The target is a bacterial transcriptional regulator of the Cro/CI family, or possibly one domain of it: MPIAVKLGVMMAERNVKSKDLAAYIGITEANLSLLKQGKVKGVRFETLEKICEFLDCEPGDILRIDRRGSSEQTD

The starting binder is a nanobody, numbered sequentially along its chain: QVQLVESGGGLVQPGGSLRLSCAASGSFERIFKMGWYRQAPGEQRESVASMFEQGGTRYADSVKGRFTISRDNAKNTVALQMNSLKPEDTAVYYCHAIILVEDKFESYWGQGTQVTVSS

The two are predicted to dock like this:
Amino acid sequence: MPIAVKLGVMMAERNVKSKDLAAYIGITEANLSLLKQGKVKGVRFETLEKICEFLDCEPGDILRIDRRGSSEQTD
Amino acid sequence: QVQLVESGGGLVQPGGSLRLSCAASGSFERIFKMGWYRQAPGEQRESVASMFEQGGTRYADSVKGRFTISRDNAKNTVALQMNSLKPEDTAVYYCHAIILVEDKFESYWGQGTQVTVSS
């Protein structure tokens, strides 16, 4: 099942620049871009905690199961 | 040096109200977010309410409709009006802010203020 990553939407809603968030959570802007696109195999709990602190959200606001994608991928 | 100074805690009966206040002081460029976390004994710290610099707010589900966060930009202050208080609201309440200082956002915390809801 694919995971939908809503980080980019939340950053836009709060007018957050990639440079600032990447610096805050301690990753490169390139790695943040991959995370925003869902092109990562995981995210550290520490990173997720800092993102949620910055944006005041829960992990489930950022990471969602994309059930439409799941249906399309079955046999 | 940035400091968050909070006030307004205390003891109150169920159904009562309290108003918490937090002011940011010191040398900083701008405040991205100010708000409140709380931690009860034996529990993890949780976000209660936040005010973002663009005017948006966020509330924990457990306090929606009972708590209201407000802002005074002239004094870099947020207040949390807590109504219809319940025993489960008992916790230490911490002011929290994310503030731009020397081109870098950093997290700042107040000292905490005890809120006790008991008959």

The target site comprises E13, R14, D20, A23, Y24, E53, F54 and L55 in helices, and N15, V16, K17 and D56 in loops. All structures and effects described here come from computation, not experiment. Each mutant is built on and compared with the template, the best design so far. Every replacement is in the binder.

## Mutant 1: F105V

What would you expect from F105V in CDR3? Predicted binding is roughly unchanged. The binder's F105 lies against target D20 and F54, whereas the smaller valine touches target Y24. Binder R30 also gains a salt bridge with target D20, so gains and losses may balance. The starting design remains the template.

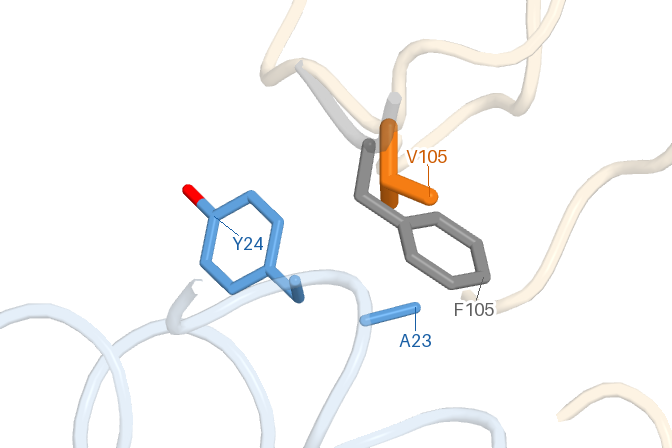
F105V near target A23 and Y24, with the old binder laid onto the new pose, the old side chain gray, the new one orange and target residues blue. These views use one predicted model apiece and draw its polar contacts as dashes; only those that persist from model to model count as bonds in the text.

## Mutant 2: I98V and F105Y

Does binding rise after I98V and F105Y, both in CDR3? No, it is predicted to fall. Both positions keep their target partners, F54 for the valine and D20 and F54 for the tyrosine, and both add Y24. Elsewhere, binder F32 leaves target R14, and binder R58 nears that like charge. Neither replacement can be blamed individually, and both are dropped.

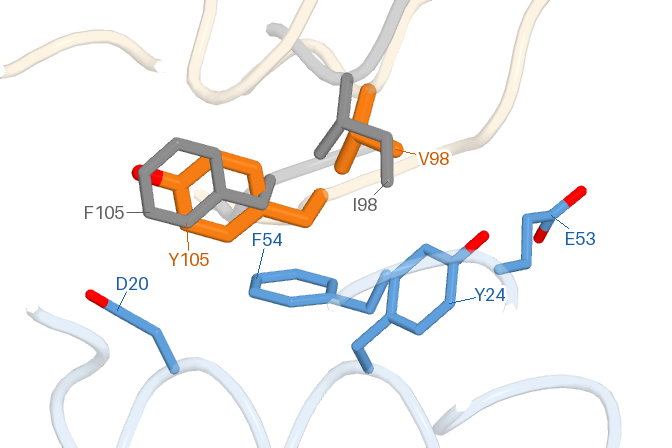
I98V and F105Y with target D20, Y24, E53 and F54.

## Mutant 3: R58I

Is R58I, in CDR2, a stronger or weaker binder than the template? Weaker, by prediction. The binder's R58 rests against target D56, forms a salt bridge with it and hydrogen-bonds to its backbone. Isoleucine touches target R14 and D56 but can make neither polar interaction, which probably explains the decline. Arginine stays.

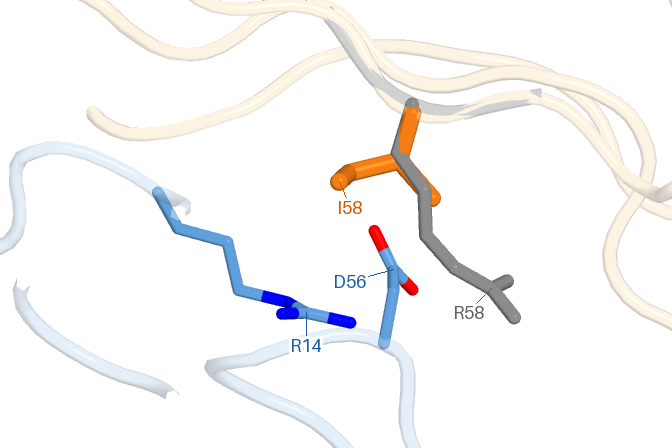
R58I with target R14 and D56, the old binder laid onto the new pose.

## Mutant 4: R58E

Is R58E bad news for binding? Yes, predicted binding suffers. Reversing the charge exchanges the arginine's hold on target D56 for a salt bridge with target R14. The new pairing appears to be a poor substitute, and the template is unchanged.

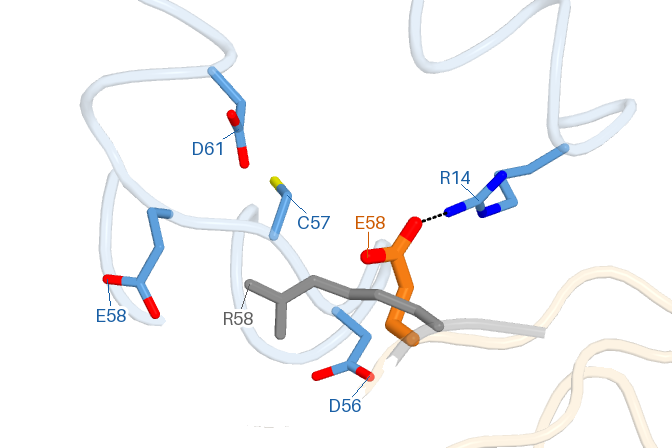
R58E with target R14, D56 and nearby residues.

## Mutant 5: R58S

Does R58S strengthen binding? No, modelled binding gets weaker. Serine still touches and hydrogen-bonds to target D56, but the salt bridge and backbone bond are gone. A small neutral donor seems insufficient, so it is discarded.

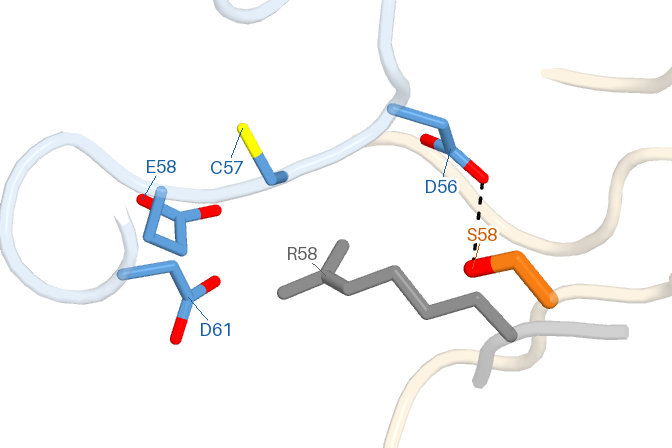
R58S with target D56, C57, E58 and D61.

## Mutant 6: S107D

What should happen with S107D in CDR3? Expect weaker binding. The binder's S107 hydrogen-bonds to target E53. Aspartate bonds to target Y24 instead and puts a negative charge beside that glutamate. Repulsion is a plausible cost in this setting, and serine is retained.

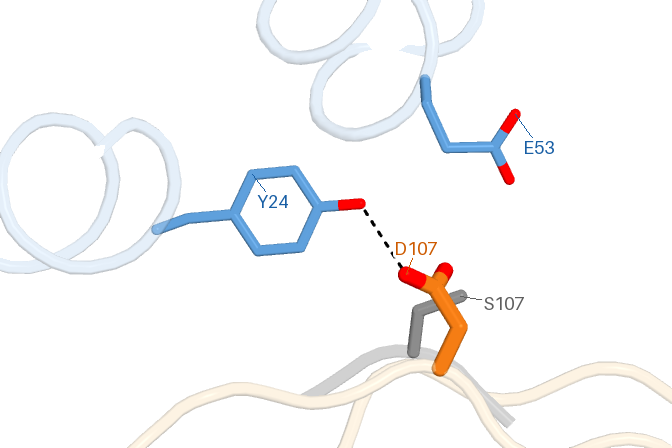
S107D with target Y24 and E53.

## Mutant 7: F32I and K104T

Does binding rise after F32I in CDR1 and K104T in CDR3? No, the prediction stays flat. Binder F32 touches target R14, V16 and F54; isoleucine keeps only F54, while binder F52 picks up target V16. Position 104 has no lasting target contact as lysine or threonine. The pair is tolerated but not adopted.

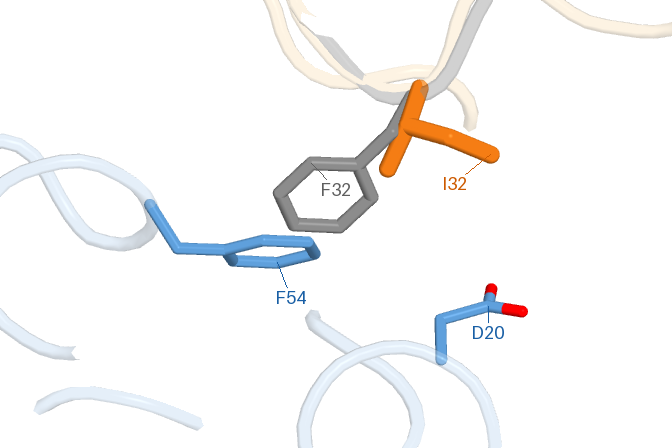
F32I with target D20 and F54, the old binder laid onto the new pose.

## Mutant 8: F52I

Is F52I, in CDR2, stronger or weaker than the template? It is computed to be weaker. The binder's F52 lies against target R14 and L55, but isoleucine reaches only R14. The broad ring probably covers this surface better than a shorter, branched chain, and it stays.

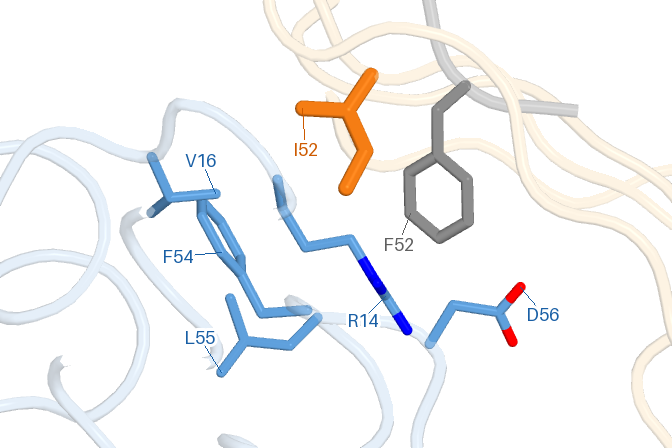
F52I with target R14, V16, F54, L55 and D56.

## Mutant 9: S107F

Does S107F hurt binding? No, the predicted effect is neutral. Phenylalanine trades the serine's hydrogen bond to target E53 for packing against target Y24 and E53. Binder H96 loses its bond to that glutamate too, suggesting that packing can offset these polar contacts. The template stands.

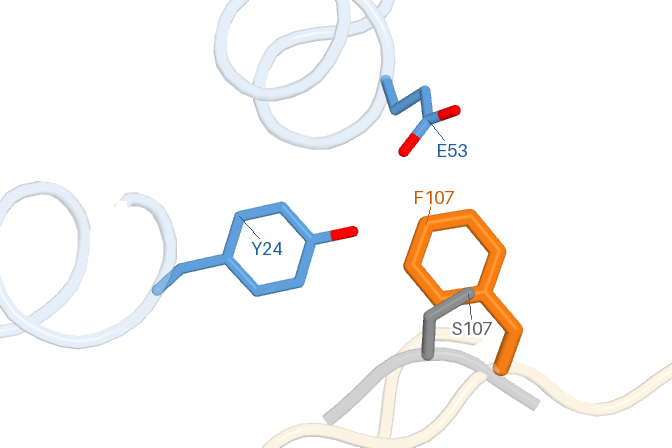
S107F with target Y24 and E53.

## Mutant 10: S50I and F52R

Do S50I and F52R, both in CDR2, strengthen binding? No, predicted binding is far weaker. Isoleucine still touches target D56 but lacks the serine's hydrogen bond to it. The new arginine gives up target L55, bonds to the backbone of target R14 and F54, and forms a salt bridge with D56. Meanwhile, binder S47 loses its hydrogen bond to that aspartate and binder R58 its salt bridge. Disrupting this network may be the cost, though the two replacements cannot be separated. Both are dropped.

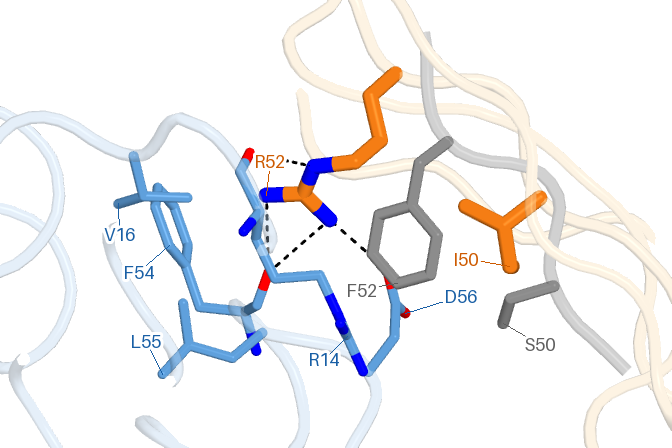
S50I and F52R with target R14, V16, F54, L55 and D56.

## Mutant 11: F32T

What would you expect from F32T? Expect about the same binding. Like isoleucine, threonine keeps target F54 and releases R14 and V16, with binder F52 again covering V16. Position 32 apparently needs no aromatic ring, but this mutant does not displace the template.

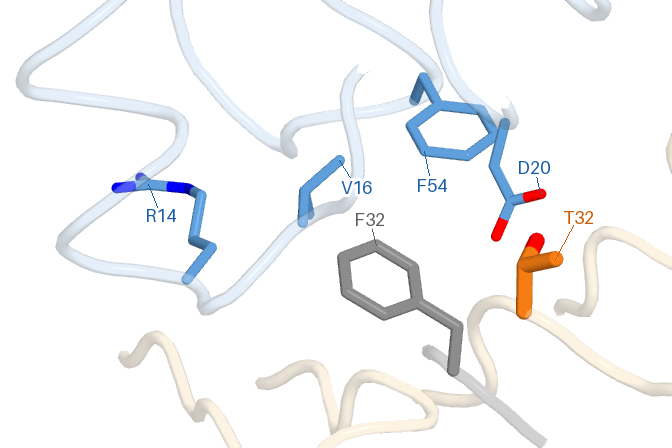
F32T with target R14, V16, D20 and F54.

## Mutant 12: R58P

Does binding rise after R58P? No, it falls in the model. Proline touches target R14 and loses all the arginine's interactions with target D56. It has neither a charge nor a hydrogen-bond donor to offer the aspartate, and is set aside.

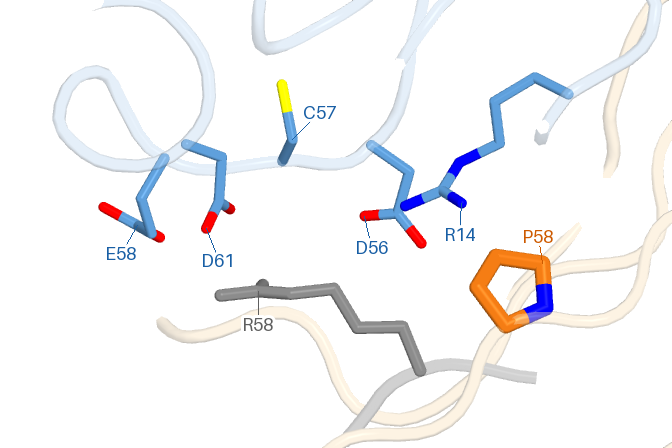
R58P with target R14, D56 and nearby residues.

## Mutant 13: R58N

Is R58N stronger or weaker than the template? Far weaker, by prediction. Asparagine touches target D56 and hydrogen-bonds to both its side chain and backbone, but forms no salt bridge. Every replacement tried here loses that bridge, pointing to the positive charge as important. The contacts do not explain why asparagine fares especially badly. Arginine remains.

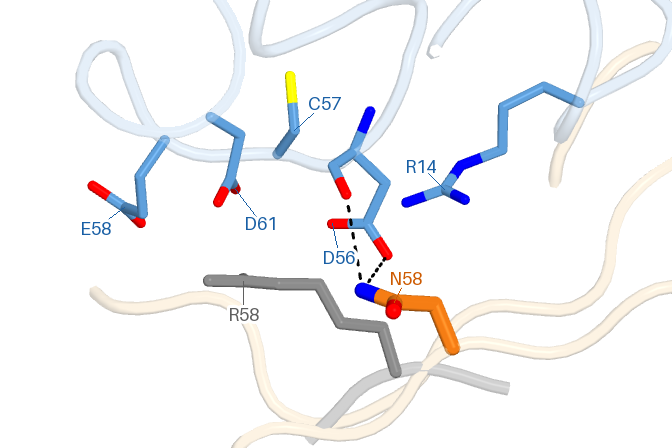
R58N with target R14, D56 and nearby residues.

## Mutant 14: I98F

Is I98F bad news for binding? Yes, binding is predicted to suffer. The binder's I98 sits against target F54, and phenylalanine extends to target Y24 and E53 as well. However, binder H96 loses both its packing and its hydrogen bond with that glutamate. The ring may crowd its neighbor, and isoleucine is kept.

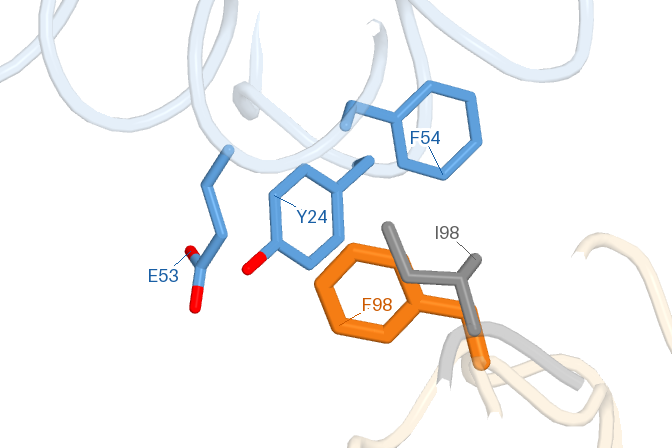
I98F with target Y24, E53 and F54.

## Mutant 15: Q54R and F105V

Do Q54R in CDR2 and F105V in CDR3 strengthen binding? Yes, predicted binding strengthens. Binder Q54 only grazes target R14. Arginine lies along target N15 and K17, despite the lysine's like charge, and forms a salt bridge with target D20. Valine moves from the phenylalanine's target partners, D20 and F54, to A23 and Y24, while binder R30 also pairs with target D20.

Because F105V alone is neutral, the gain probably depends on Q54R, by itself or in combination. This mutant becomes the template.

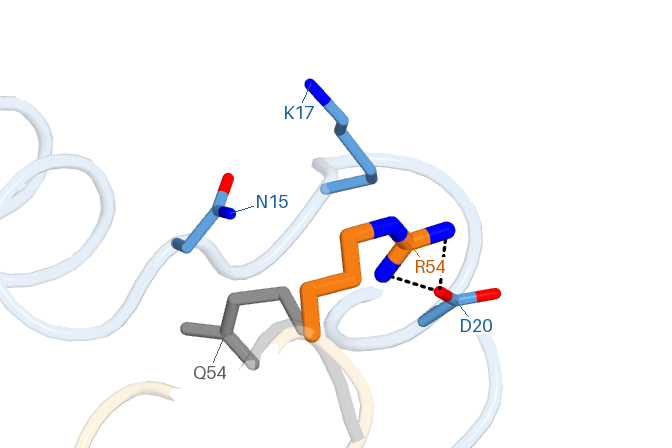
Q54R with target N15, K17 and D20, the old binder laid onto the new pose.

## Mutant 16: F32L

What should F32L do to this template? Expect stronger binding. Leucine keeps the target contacts that phenylalanine now has, D20 and F54. Binder F52 gains contact with target F54, and binder R58 gains a bond to the backbone of target D56, although binder R54 loses its salt bridge with target D20.

Leucine may let its neighbors settle better. Smaller size alone is an incomplete explanation, since isoleucine and threonine bring no gain on the earlier template. F32L is carried forward.

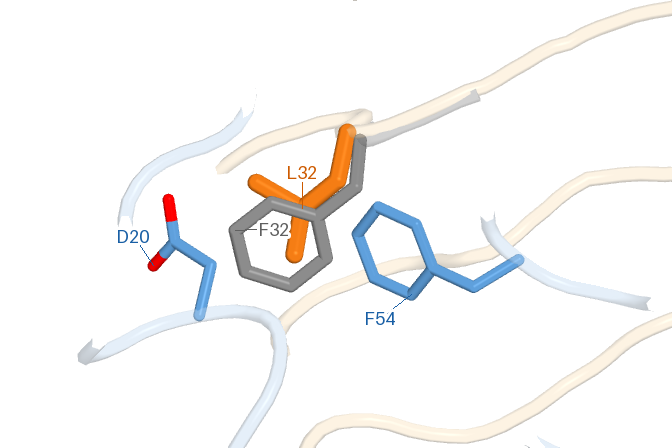
F32L with target D20 and F54.

## Mutant 17: S50W and S107D

Does binding rise after S50W and S107D? No, it is predicted to stay level. Tryptophan preserves the serine's packing and hydrogen bond with target D56. Aspartate again swaps a bond to target E53 for one to target Y24, with the same like-charge approach. Binder Y37 takes over from H96 in bonding to target E53, and binder K33 bonds to the backbone of target F54.

These gains may offset the penalty seen with S107D alone, though the template also differs. Neither replacement is kept.

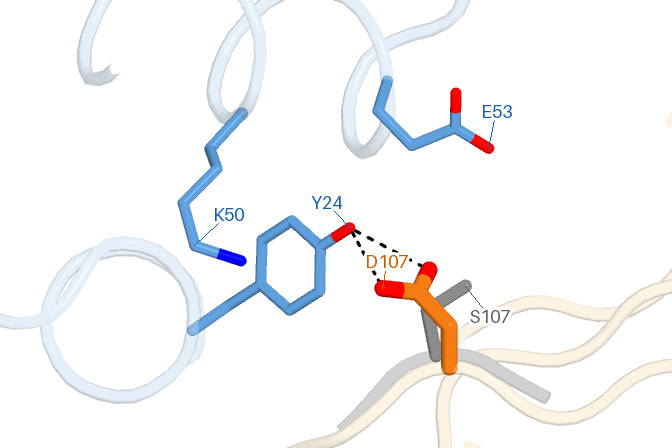
S107D with target Y24, K50 and E53.

## Mutant 18: G56A

Is G56A, in CDR2, stronger or weaker than the template? Stronger, in the model. Binder G56 makes no sustained target contact, while alanine's methyl group rests against target R14. With other contacts unchanged, this added packing is the likely cause, perhaps helped by a less flexible loop. G56A joins the template.

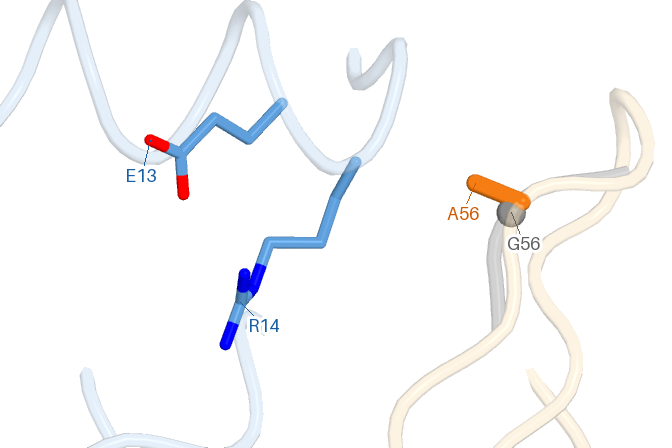
G56A with target E13 and R14.

## Mutant 19: R54E

Does R54E harm binding? No, the predicted effect is neutral. Binder R54 touches target N15 and K17. Glutamate keeps N15 but loses both the K17 contact and the accompanying repulsion, which may cancel out. Positive charge seems inessential here, and the template is unchanged.

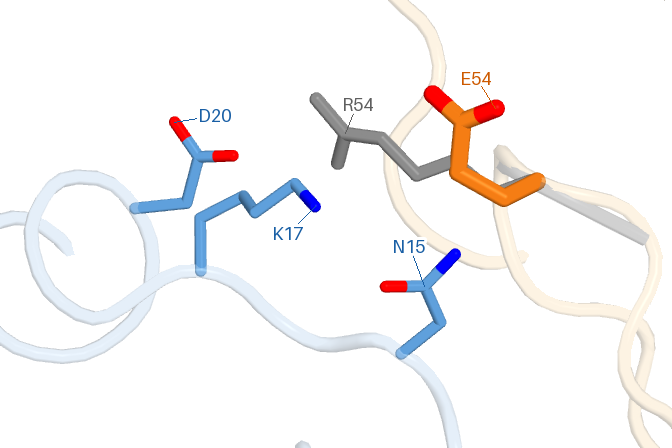
R54E with target N15, K17 and D20.

## What the target favors

The best design is mutant 18, carrying F32L, Q54R, G56A and F105V. It has a confidently modelled interface and is predicted to bind far better than the start.

Its sequence is: QVQLVESGGGLVQPGGSLRLSCAASGSFERILKMGWYRQAPGEQRESVASMFERGATRYADSVKGRFTISRDNAKNTVALQMNSLKPEDTAVYYCHAIILVEDKVESYWGQGTQVTVSS

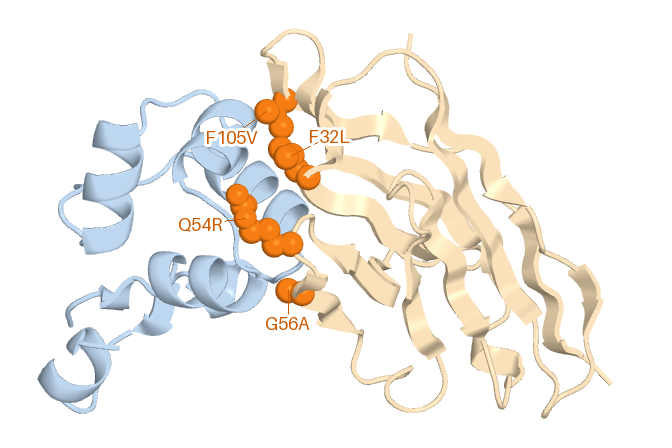
The final complex, with the target pale blue, the binder pale orange and side chains that differ from the start as orange spheres.

The predictions most consistently favor arginine at binder position 58, paired with target D56. Binder S47 and S50 supply further hydrogen bonds to that aspartate. Around target F54 and the neighboring R14, V16 and L55, they favor hydrophobic cover from the binder: phenylalanine at 52, leucine at 32, isoleucine at 98 and alanine at 56.

The edges appear more permissive. Binder V105 lies against target A23 and Y24, binder R30 pairs with target D20, and binder position 54 reaches target N15 with either charge. Binder H96 and S107 hydrogen-bond to target E53, although other contacts seem able to compensate for those bonds.

The predictions disfavor replacing binder R58, disturbing the network around target D56, removing the ring at binder 52, enlarging binder 98 to phenylalanine, or placing an uncompensated acid beside target E53. New contacts help little when they displace useful ones.